# Designing a minibinder against a contactin-5-like protein

The target was a contactin-5-like protein from Scyliorhinus torazame.

Target sequence: MCQISNHALTPILPHRVSVSQDGTLRITNVTHRDTGHYTCRAENIFGTSASSGNVYVKDVTEVELTPADLELTVGESAVLTCRSRHDRTLHAHFLWSFDGQPINFQREGGHFEKMRAQVSSADVMIRNIQLQHSGRYGCRVRTAVDSSSGTAVVLVRGPPGAPGVVIVEEMSSHTATLSWSPSQDHQSPVTRYNLQARSPYTLGWQSVTTG

Starting binder sequence: SPINVSLEYDPEKGIIRANADGTIYTFKNVDGVWVPEDEDDYDVFLEVDPDGTAIFTIVVEEDGKEQYPGHVFKLKN

Predicted starting complex, target first:
């Protein structure tokens, strides 16, 4: 039989406490009022023995990574802020990831910089962002008792890729037919193509619009 | 399966060393909180209560779920 000794005035609800056949004490839905001294006594026909210990209930860790959604243009910089609410008596580690992989700040220091962390927050600077930095960023906060995560999605947009090589498909005395392959859209649809031409008989580039 | 853990307090240096199956983790006290000397040791924690009871935790993953087993010690001066 396990006897519970608690200096708090709030009683532990009986349905939350059970003892298994191997003597394991289980408490579900714990609150800070369950913090206390716990004694378990075993009896047989020869006598009794007891064992005791303390339980300290800690706050649940909560995490928010902001901004949760971010759109940037190639070359811009941004800061992601990871905020935690965790038990004040516990040390917290902040772990950063990109697309599920831990960020190696030593190798990636050209674009990712871990700013000085505070007790309940940490920042990551993303400098001179490039298209390959689009993705899902994660911040996991871990204490001695639990962990929790926040995520952010970063979308990086850039100018379209170059159109393919211009090919002369047909030529006659009065017409020429040209073609080119479409540009890569780099997360933003190409909205139009402008054609410009130069000849040895004119100065500079002349606009040729196919409207 | 249980791992063998021992703690050694070095009061002259103000550190505590945890030996977990041959791996040494060094902790320093920062404003009353024991933190790993190596900032990359994300999986280890040391808590010391006012009565001298210490709990060393090393996070392990079993069946895709993190476990937080605590190893309890009584520190001597």
């Amino acid at each position: 039989m396990c006897q519970i000794s608690n200096h708090a005035l709030t009683p532990i609800l009986p349905h939350r406490v059970s003892v298994s056949q191997d003597g394991t004490l289980r408490i579900t839905n714990v609150t800070h009022r369950d913090t206390g001294h716990y004694t378990c006594r075993a009896e047989n026909i020869f006598g009794t023995s007891a064992s005791s210990g303390n339980v300290y209930v800690k706050d649940v860790t909560e995490v928010e990574l902001t901004p949760a959604d971010l759109e940037l243009t190639v070359g811009e910089s941004a800061v992601l802020t990871c905020r935690s609410r965790h038990d004040r008596t516990l040390h917290a580690h902040f772990l950063w990831s990109f697309d599920g992989q831990p960020i190696n700040f030593q190798r990636e220091g050209g674009h990712f910089e871990k700013m000085r962390a505070q007790v309940s927050s940490a920042d990551v600077m993303i400098r001179n962002i490039q298209l390959q930095h689009s993705g899902r960023y994660g911040c996991r906060v871990r204490t001695a008792v639990d962990s929790s995560s926040g995520t952010a999605v970063v979308l990086v947009r850039g100018p379209p890729g170059a159109p393919g090589v211009v090919i002369v498909e047909e030529m006659s005395s009065h017409t020429a037919t040209l073609s080119w392959s479409p540009s890569q859209d780099h997360q933003s649809p190409v909205t139009r193509y402008n054609l410009q031409a130069r000849s040895p008989y004119t100065l500079g580039w002349q606009s040729v619009t196919t409207g | 399966s249980p791992i063998n853990v021992s703690l050694e307090y070095d009061p002259e240096k103000g550190i505590i060393r945890a030996n977990a199956d041959g791996t040494i983790y060094t902790f320093k006290n920062v404003d009353g909180v024991w933190v790993p000397e190596d900032e990359d040791d994300y999986d280890v924690f040391l808590e010391v209560d006012p009565d001298g009871t210490a709990i060393f935790t090393i996070v392990v993953e079993e069946d895709g779920k993190e476990q937080y087993p605590g190893h309890v010690f009584k520190l001597k001066n």

All structures and binding outcomes described here were computed, not measured.

## The binder's central strands and position 66

Trial 1 introduced E47D+T57P, which was predicted to weaken affinity greatly. In the starting design, the first incumbent, binder E47 lay against target L90, while binder T57 grazed target A144. The variant could not be placed reliably on the target. Proline may have disrupted its strand, but the effect of shortening E47 could not be separated from this.

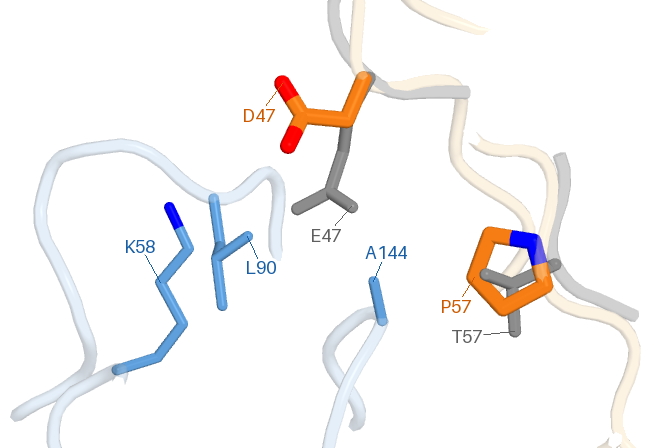
E47D+T57P laid onto the earlier design's pose near target K58, L90 and A144, with old side chains gray, new ones orange and target residues blue. The close-ups each come from a single predicted structure, whose polar contacts are dashed; the text follows the consensus of the predictions, so the two can differ.

In trial 2, V44G+E66T appeared to compromise modelled binding. Binder V44 had made a backbone hydrogen bond to target H93, and binder E66 had formed a salt bridge with target R142 and a hydrogen bond to S147. No dependable complex emerged. Glycine may have loosened the strand, and threonine lacked the charge for a salt bridge.

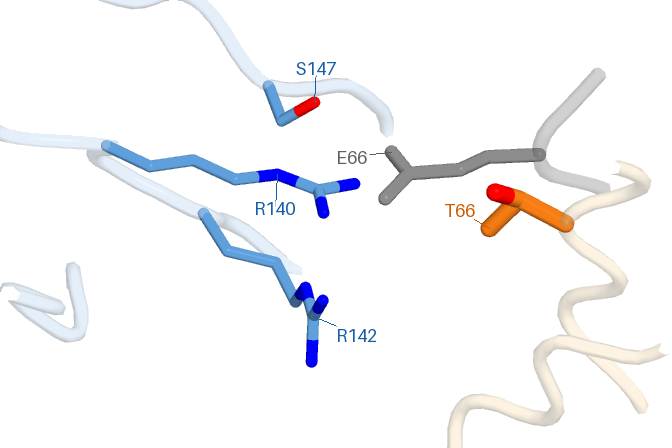
E66T with target R140, R142 and S147.

V35Y+E66Q, in trial 3, appeared highly detrimental to predicted binding. Binder V35 had rested on target H91, where tyrosine added bulk, while glutamine kept the length of E66 without its charge. The binding mode became uncertain, so neither change could be singled out.

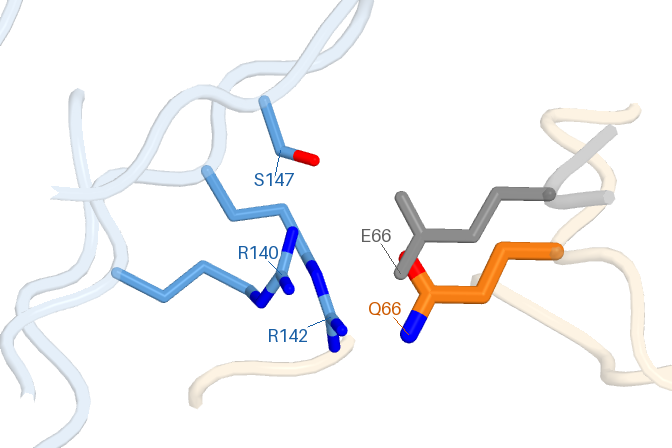
E66Q with target R140, R142 and S147.

## The loops beside target H93 and A144

Trial 4 compared Y42E+D49A with the incumbent, and predicted binding was roughly tied. Like the tyrosine, binder E42 lay against target H93 and L95, and it added a backbone hydrogen bond to R142. Binder A49 gave up a marginal contact with target Y56, and binder E66 gained a salt bridge to target R140. The ring at position 42 seemed dispensable, but the mutations were not kept.

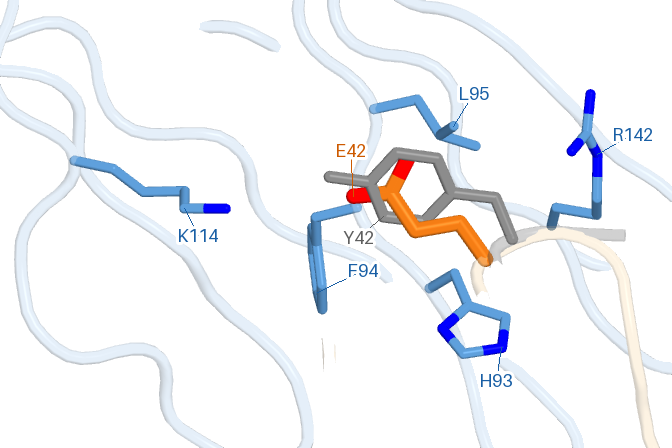
Y42E with target H93, F94, L95, K114 and R142.

Trial 5 made Y68F+G70H, which greatly improved predicted affinity and became the incumbent. Binder F68 still covered target A144, V145 and D146, but lacked the tyrosine's hydrogen bonds to the backbone of D146 and S147. Binder H70 brushed target A144 and V145, where glycine had made no lasting contact.

Elsewhere, binder Y42 gained a backbone hydrogen bond to target R142, binder T57 settled against target A144, and binder E66 reached target R140, while binder D41 lost its backbone bond to target H93. A purely nonpolar ring may have suited the alanine and valine surface better, although the credit belonged to the pair.

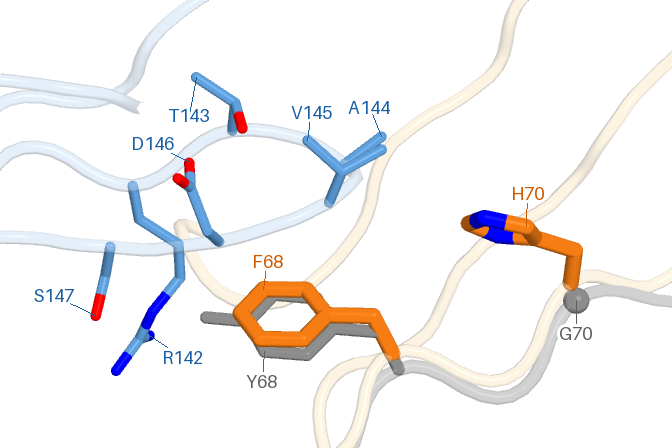
Y68F+G70H with target R142 through S147.

In trial 6, F68W appeared to compromise modelled binding severely. Binder W68 covered the same target residues and added hydrogen bonds to the backbone of T143 and A144. Other contacts shifted: binder D41, E47 and D49 engaged target H93, L90 and Y56, respectively, while binder Y42 lost its bond to target R142 and binder T57 left target A144. The contacts did not explain so large a loss, though the larger ring may have disturbed the fit. F68 stayed.

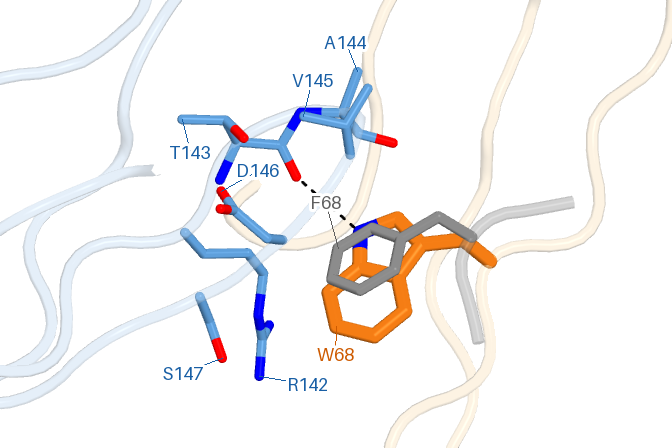
F68W with target R142 through S147.

## The target's basic side chains

E47R+E66Q, in trial 7, appeared very harmful to predicted binding. Binder E47 had only skimmed target L90 and A144, and arginine put a positive charge near target K58. Binder Q66 lost the salt bridges to target R140 and R142, retaining only faint contact with R142 and S147. Binder Y42 and V59 also lost their contacts with target R142. Both mutations probably worsened the charge match.

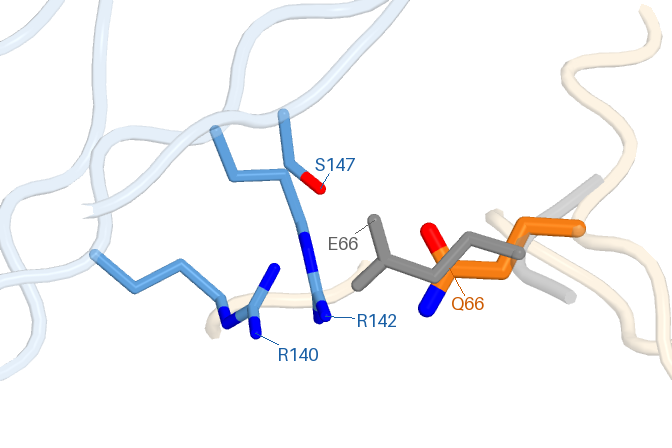
E66Q with target R140, R142 and S147.

Trial 8 set D43Q+E66W against the incumbent, which held a wide predicted advantage. Binder D43 had been at the fringe of target R142, whereas binder E66 paired with both R140 and R142. The variant had no well-defined position on the target, plausibly because it removed acids near these arginines and added a bulky ring.

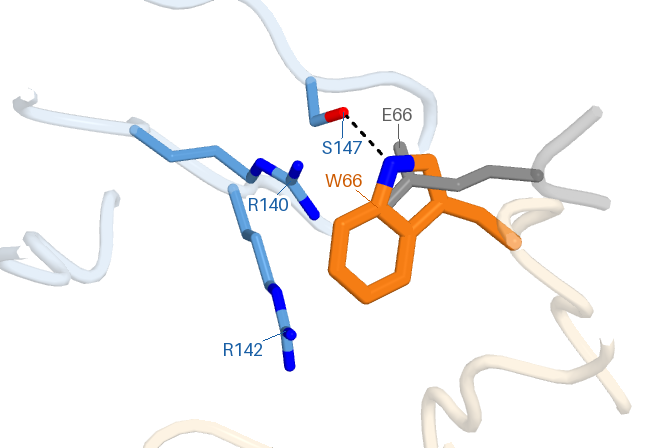
E66W with target R140, R142 and S147.

Trial 9 introduced Y42D+E66T, which weakened predicted affinity. Binder D42 kept the tyrosine's contacts with target H93, L95 and R142 and added a salt bridge to R142. Binder T66 offered only a hydrogen bond to target R140, while binder E61 took up salt bridges to both arginines. These substitute pairings apparently did not make up for the acid at position 66.

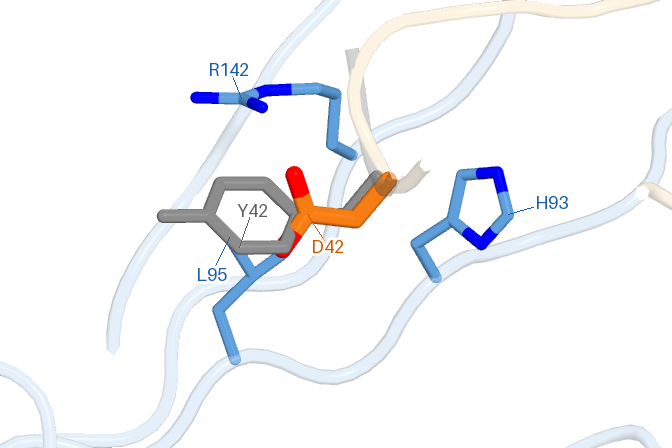
Y42D with target H93, L95 and R142.

In trial 10, E66N alone appeared to cut modelled binding sharply. Binder E66 had bridged target R140 and R142 and hydrogen-bonded to S147, but with asparagine no credible arrangement was found. This isolated position 66 as important and suggested that a short, neutral amide could not replace the carboxylate.

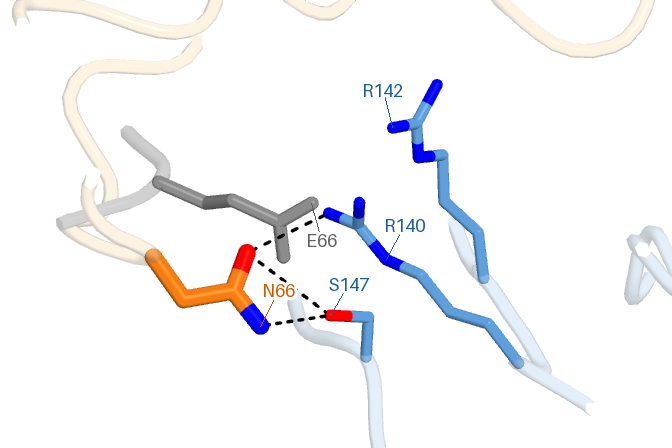
E66N with target R140, R142 and S147.

## The flanks at target Y56 and H93

D49H, in trial 11, appeared beneficial to predicted binding and was carried forward. Binder D49 had made no persistent contact, whereas histidine lay against target Y56, probably giving that aromatic ring a better packing partner. Binder E47 gained a salt bridge to target K58, binder Y42 a hydrogen bond to target K114, and binder D41 its earlier backbone bond to target H93. Binder T57 drew away from target A144.

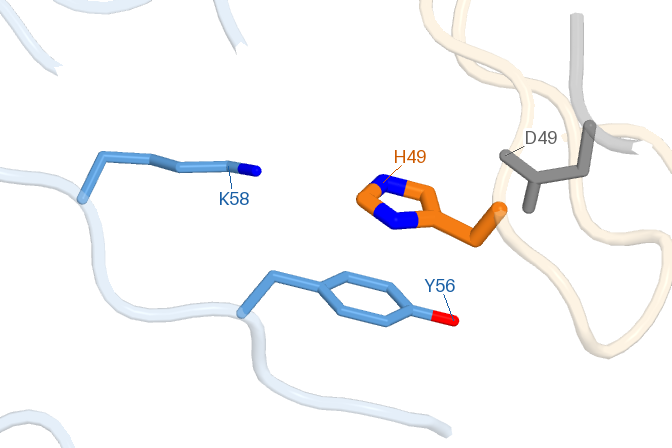
D49H with target Y56 and K58.

Trial 12 compared P36N with the new incumbent, and the prediction was about even. Binder P36 had leaned on target H93, but asparagine found no regular partner. Backbone bonds from binder Y42 to target R142 and from binder V44 to target H93 disappeared, while binder V33 met target T89 and binder E47 met target A144. These gains may have offset the losses. Proline was retained.

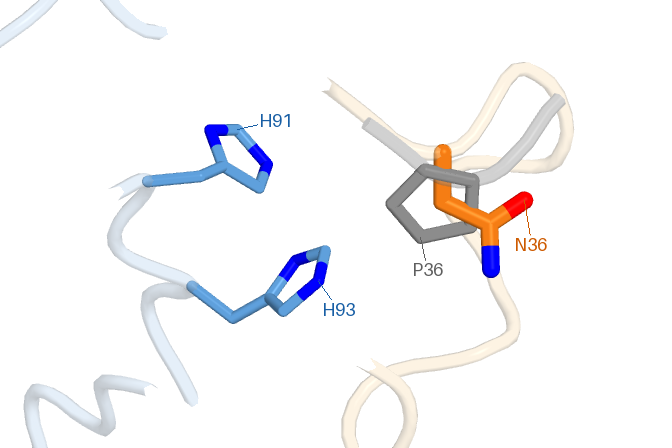
P36N with target H91 and H93.

## The surface from target R140 to S147

Trial 13 made F45L+F68I, which was predicted to lower affinity greatly. Binder L45 kept the phenylalanine's contacts with target H93, R142, T143 and A144 and also reached H91. Binder I68, however, only grazed target A144, where the ring had covered A144 through D146. Binder I55 also lost contact with target Y56. The contacts pointed toward position 68, but both rings had been removed together.

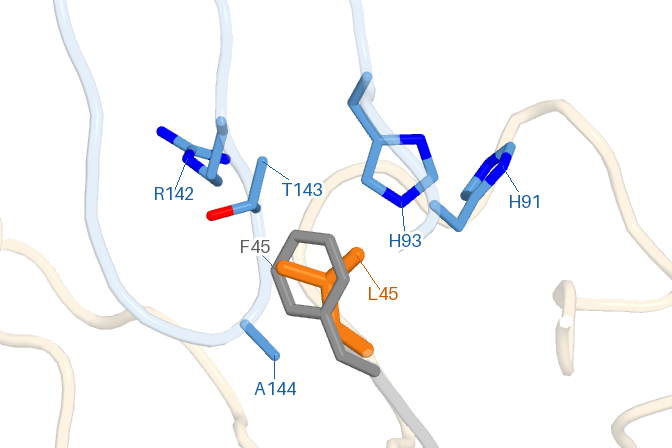
F45L with target H91, H93, R142, T143 and A144.

In trial 14, D40Q+E66D appeared about neutral for modelled binding and was not adopted. Neither residue at binder position 40 engaged the target consistently. Binder D66 preserved the salt bridges to target R140 and R142 and the hydrogen bond to S147, and it also nestled against R142. Binder E47 gained contact with target A144 and binder T53 with target Y56, while binder Y42 lost its backbone bond to target R142. Charge therefore seemed to matter more than length at position 66.

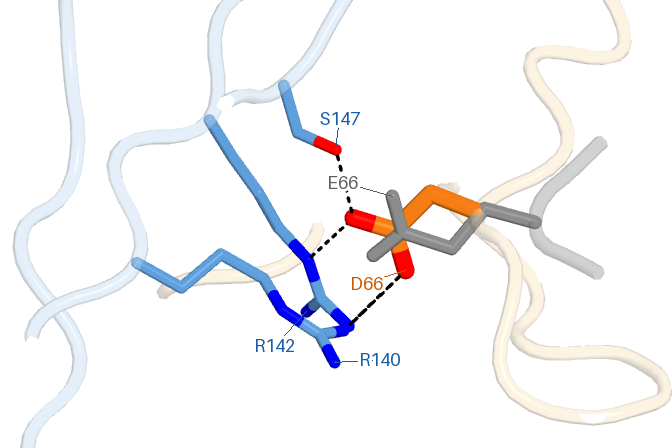
E66D with target R140, R142 and S147.

## The binder strand carrying positions 45 to 49

L46V+E47Q, in trial 15, appeared favorable to predicted binding and became the incumbent. Binder position 46 had no stable target contact before or after. Binder Q47 gave up the salt bridge to target K58 but lay against A144 as well as L90. Binder H49 now hydrogen-bonded to target K58, and binder T53 to target Y56. A neutral amide may have sat more comfortably beside leucine and alanine, though V46 could have contributed indirectly.

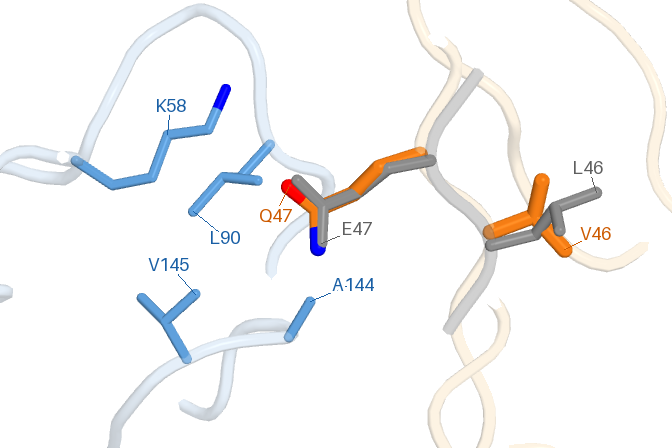
L46V+E47Q with target K58, L90, A144 and V145.

Trial 16 set F45D against the incumbent, and the prediction strongly favored the incumbent. Binder F45 had spanned target H93, R142, T143 and A144, whereas aspartate reached only A144. Hydrogen bonds from binder D41 to target H93 and from binder T53 to target Y56 were also lost. Despite the nearby arginine, this site seemed to need a large nonpolar side chain.

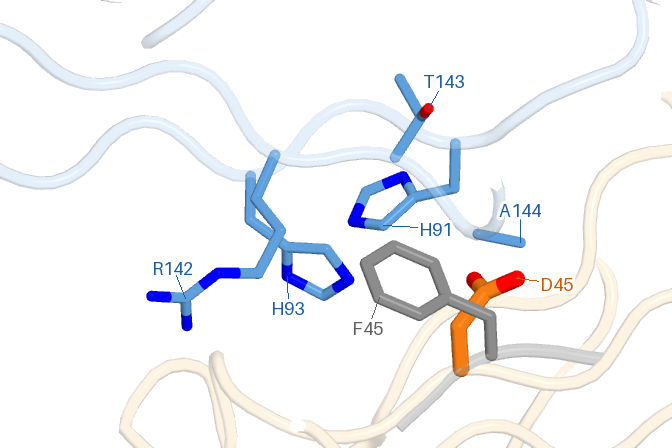
F45D with target H91, H93, R142, T143 and A144.

Trial 17 introduced Q47E+H49D, which weakened predicted affinity. Binder E47 kept contact with target L90 but not A144. Binder D49 still touched target Y56 but lacked the histidine's hydrogen bond to K58. Binder D51, T53 and I55 all lost interactions with target Y56, although binder T57 regained target A144. Restoring these starting acids apparently loosened the grip around Y56, in agreement with trials 11 and 15.

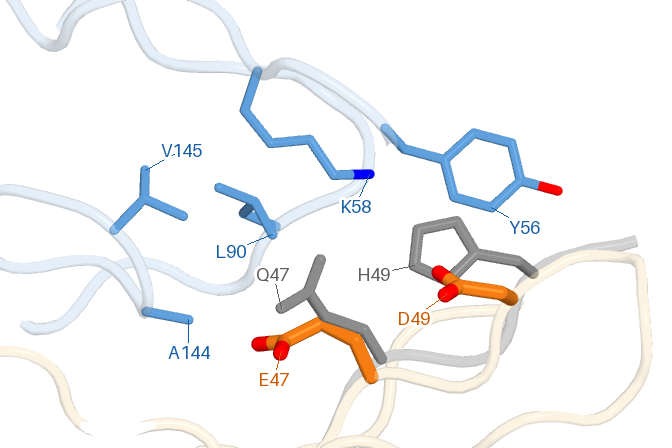
Q47E+H49D with target Y56, K58, L90, A144 and V145.

## What the target wants from a binder

The best design came from trial 15 and carried L46V+E47Q+D49H+Y68F+G70H. It was predicted to bind far better than the starting design, with a confidently modelled interface.

Final binder sequence: SPINVSLEYDPEKGIIRANADGTIYTFKNVDGVWVPEDEDDYDVFVQVHPDGTAIFTIVVEEDGKEQFPHHVFKLKN

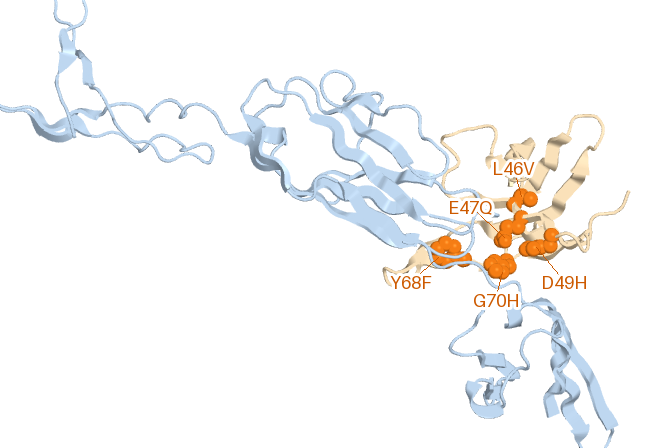
The final complex, with the target pale blue, the binder pale orange and side chains that differ from the start as orange spheres.

The predictions favored an acid at binder position 66, facing target R140, R142 and S147. Glutamate and aspartate both served, while every variant with a neutral residue there fared worse. They also favored phenylalanine at binder position 45, across target H93 and R142 to A144, and at position 68, over target A144 to D146. The latter arrived together with binder H70, whose separate contribution remained unknown.

Beside target Y56 and K58, the predictions favored histidine at binder position 49, supported by binder D51, T53 and I55. Neutral glutamine at position 47, introduced with V46, appeared to suit target L90 and A144. Binder positions 36 and 42, near target H93, seemed more tolerant of change.

The predictions argued against removing the charge at binder position 66, placing aspartate at 45 or enlarging the ring at 68 to tryptophan. With less certainty, because these changes came in pairs, they also disfavored isoleucine at 68, arginine at 47, and proline or glycine within the binder's central strands.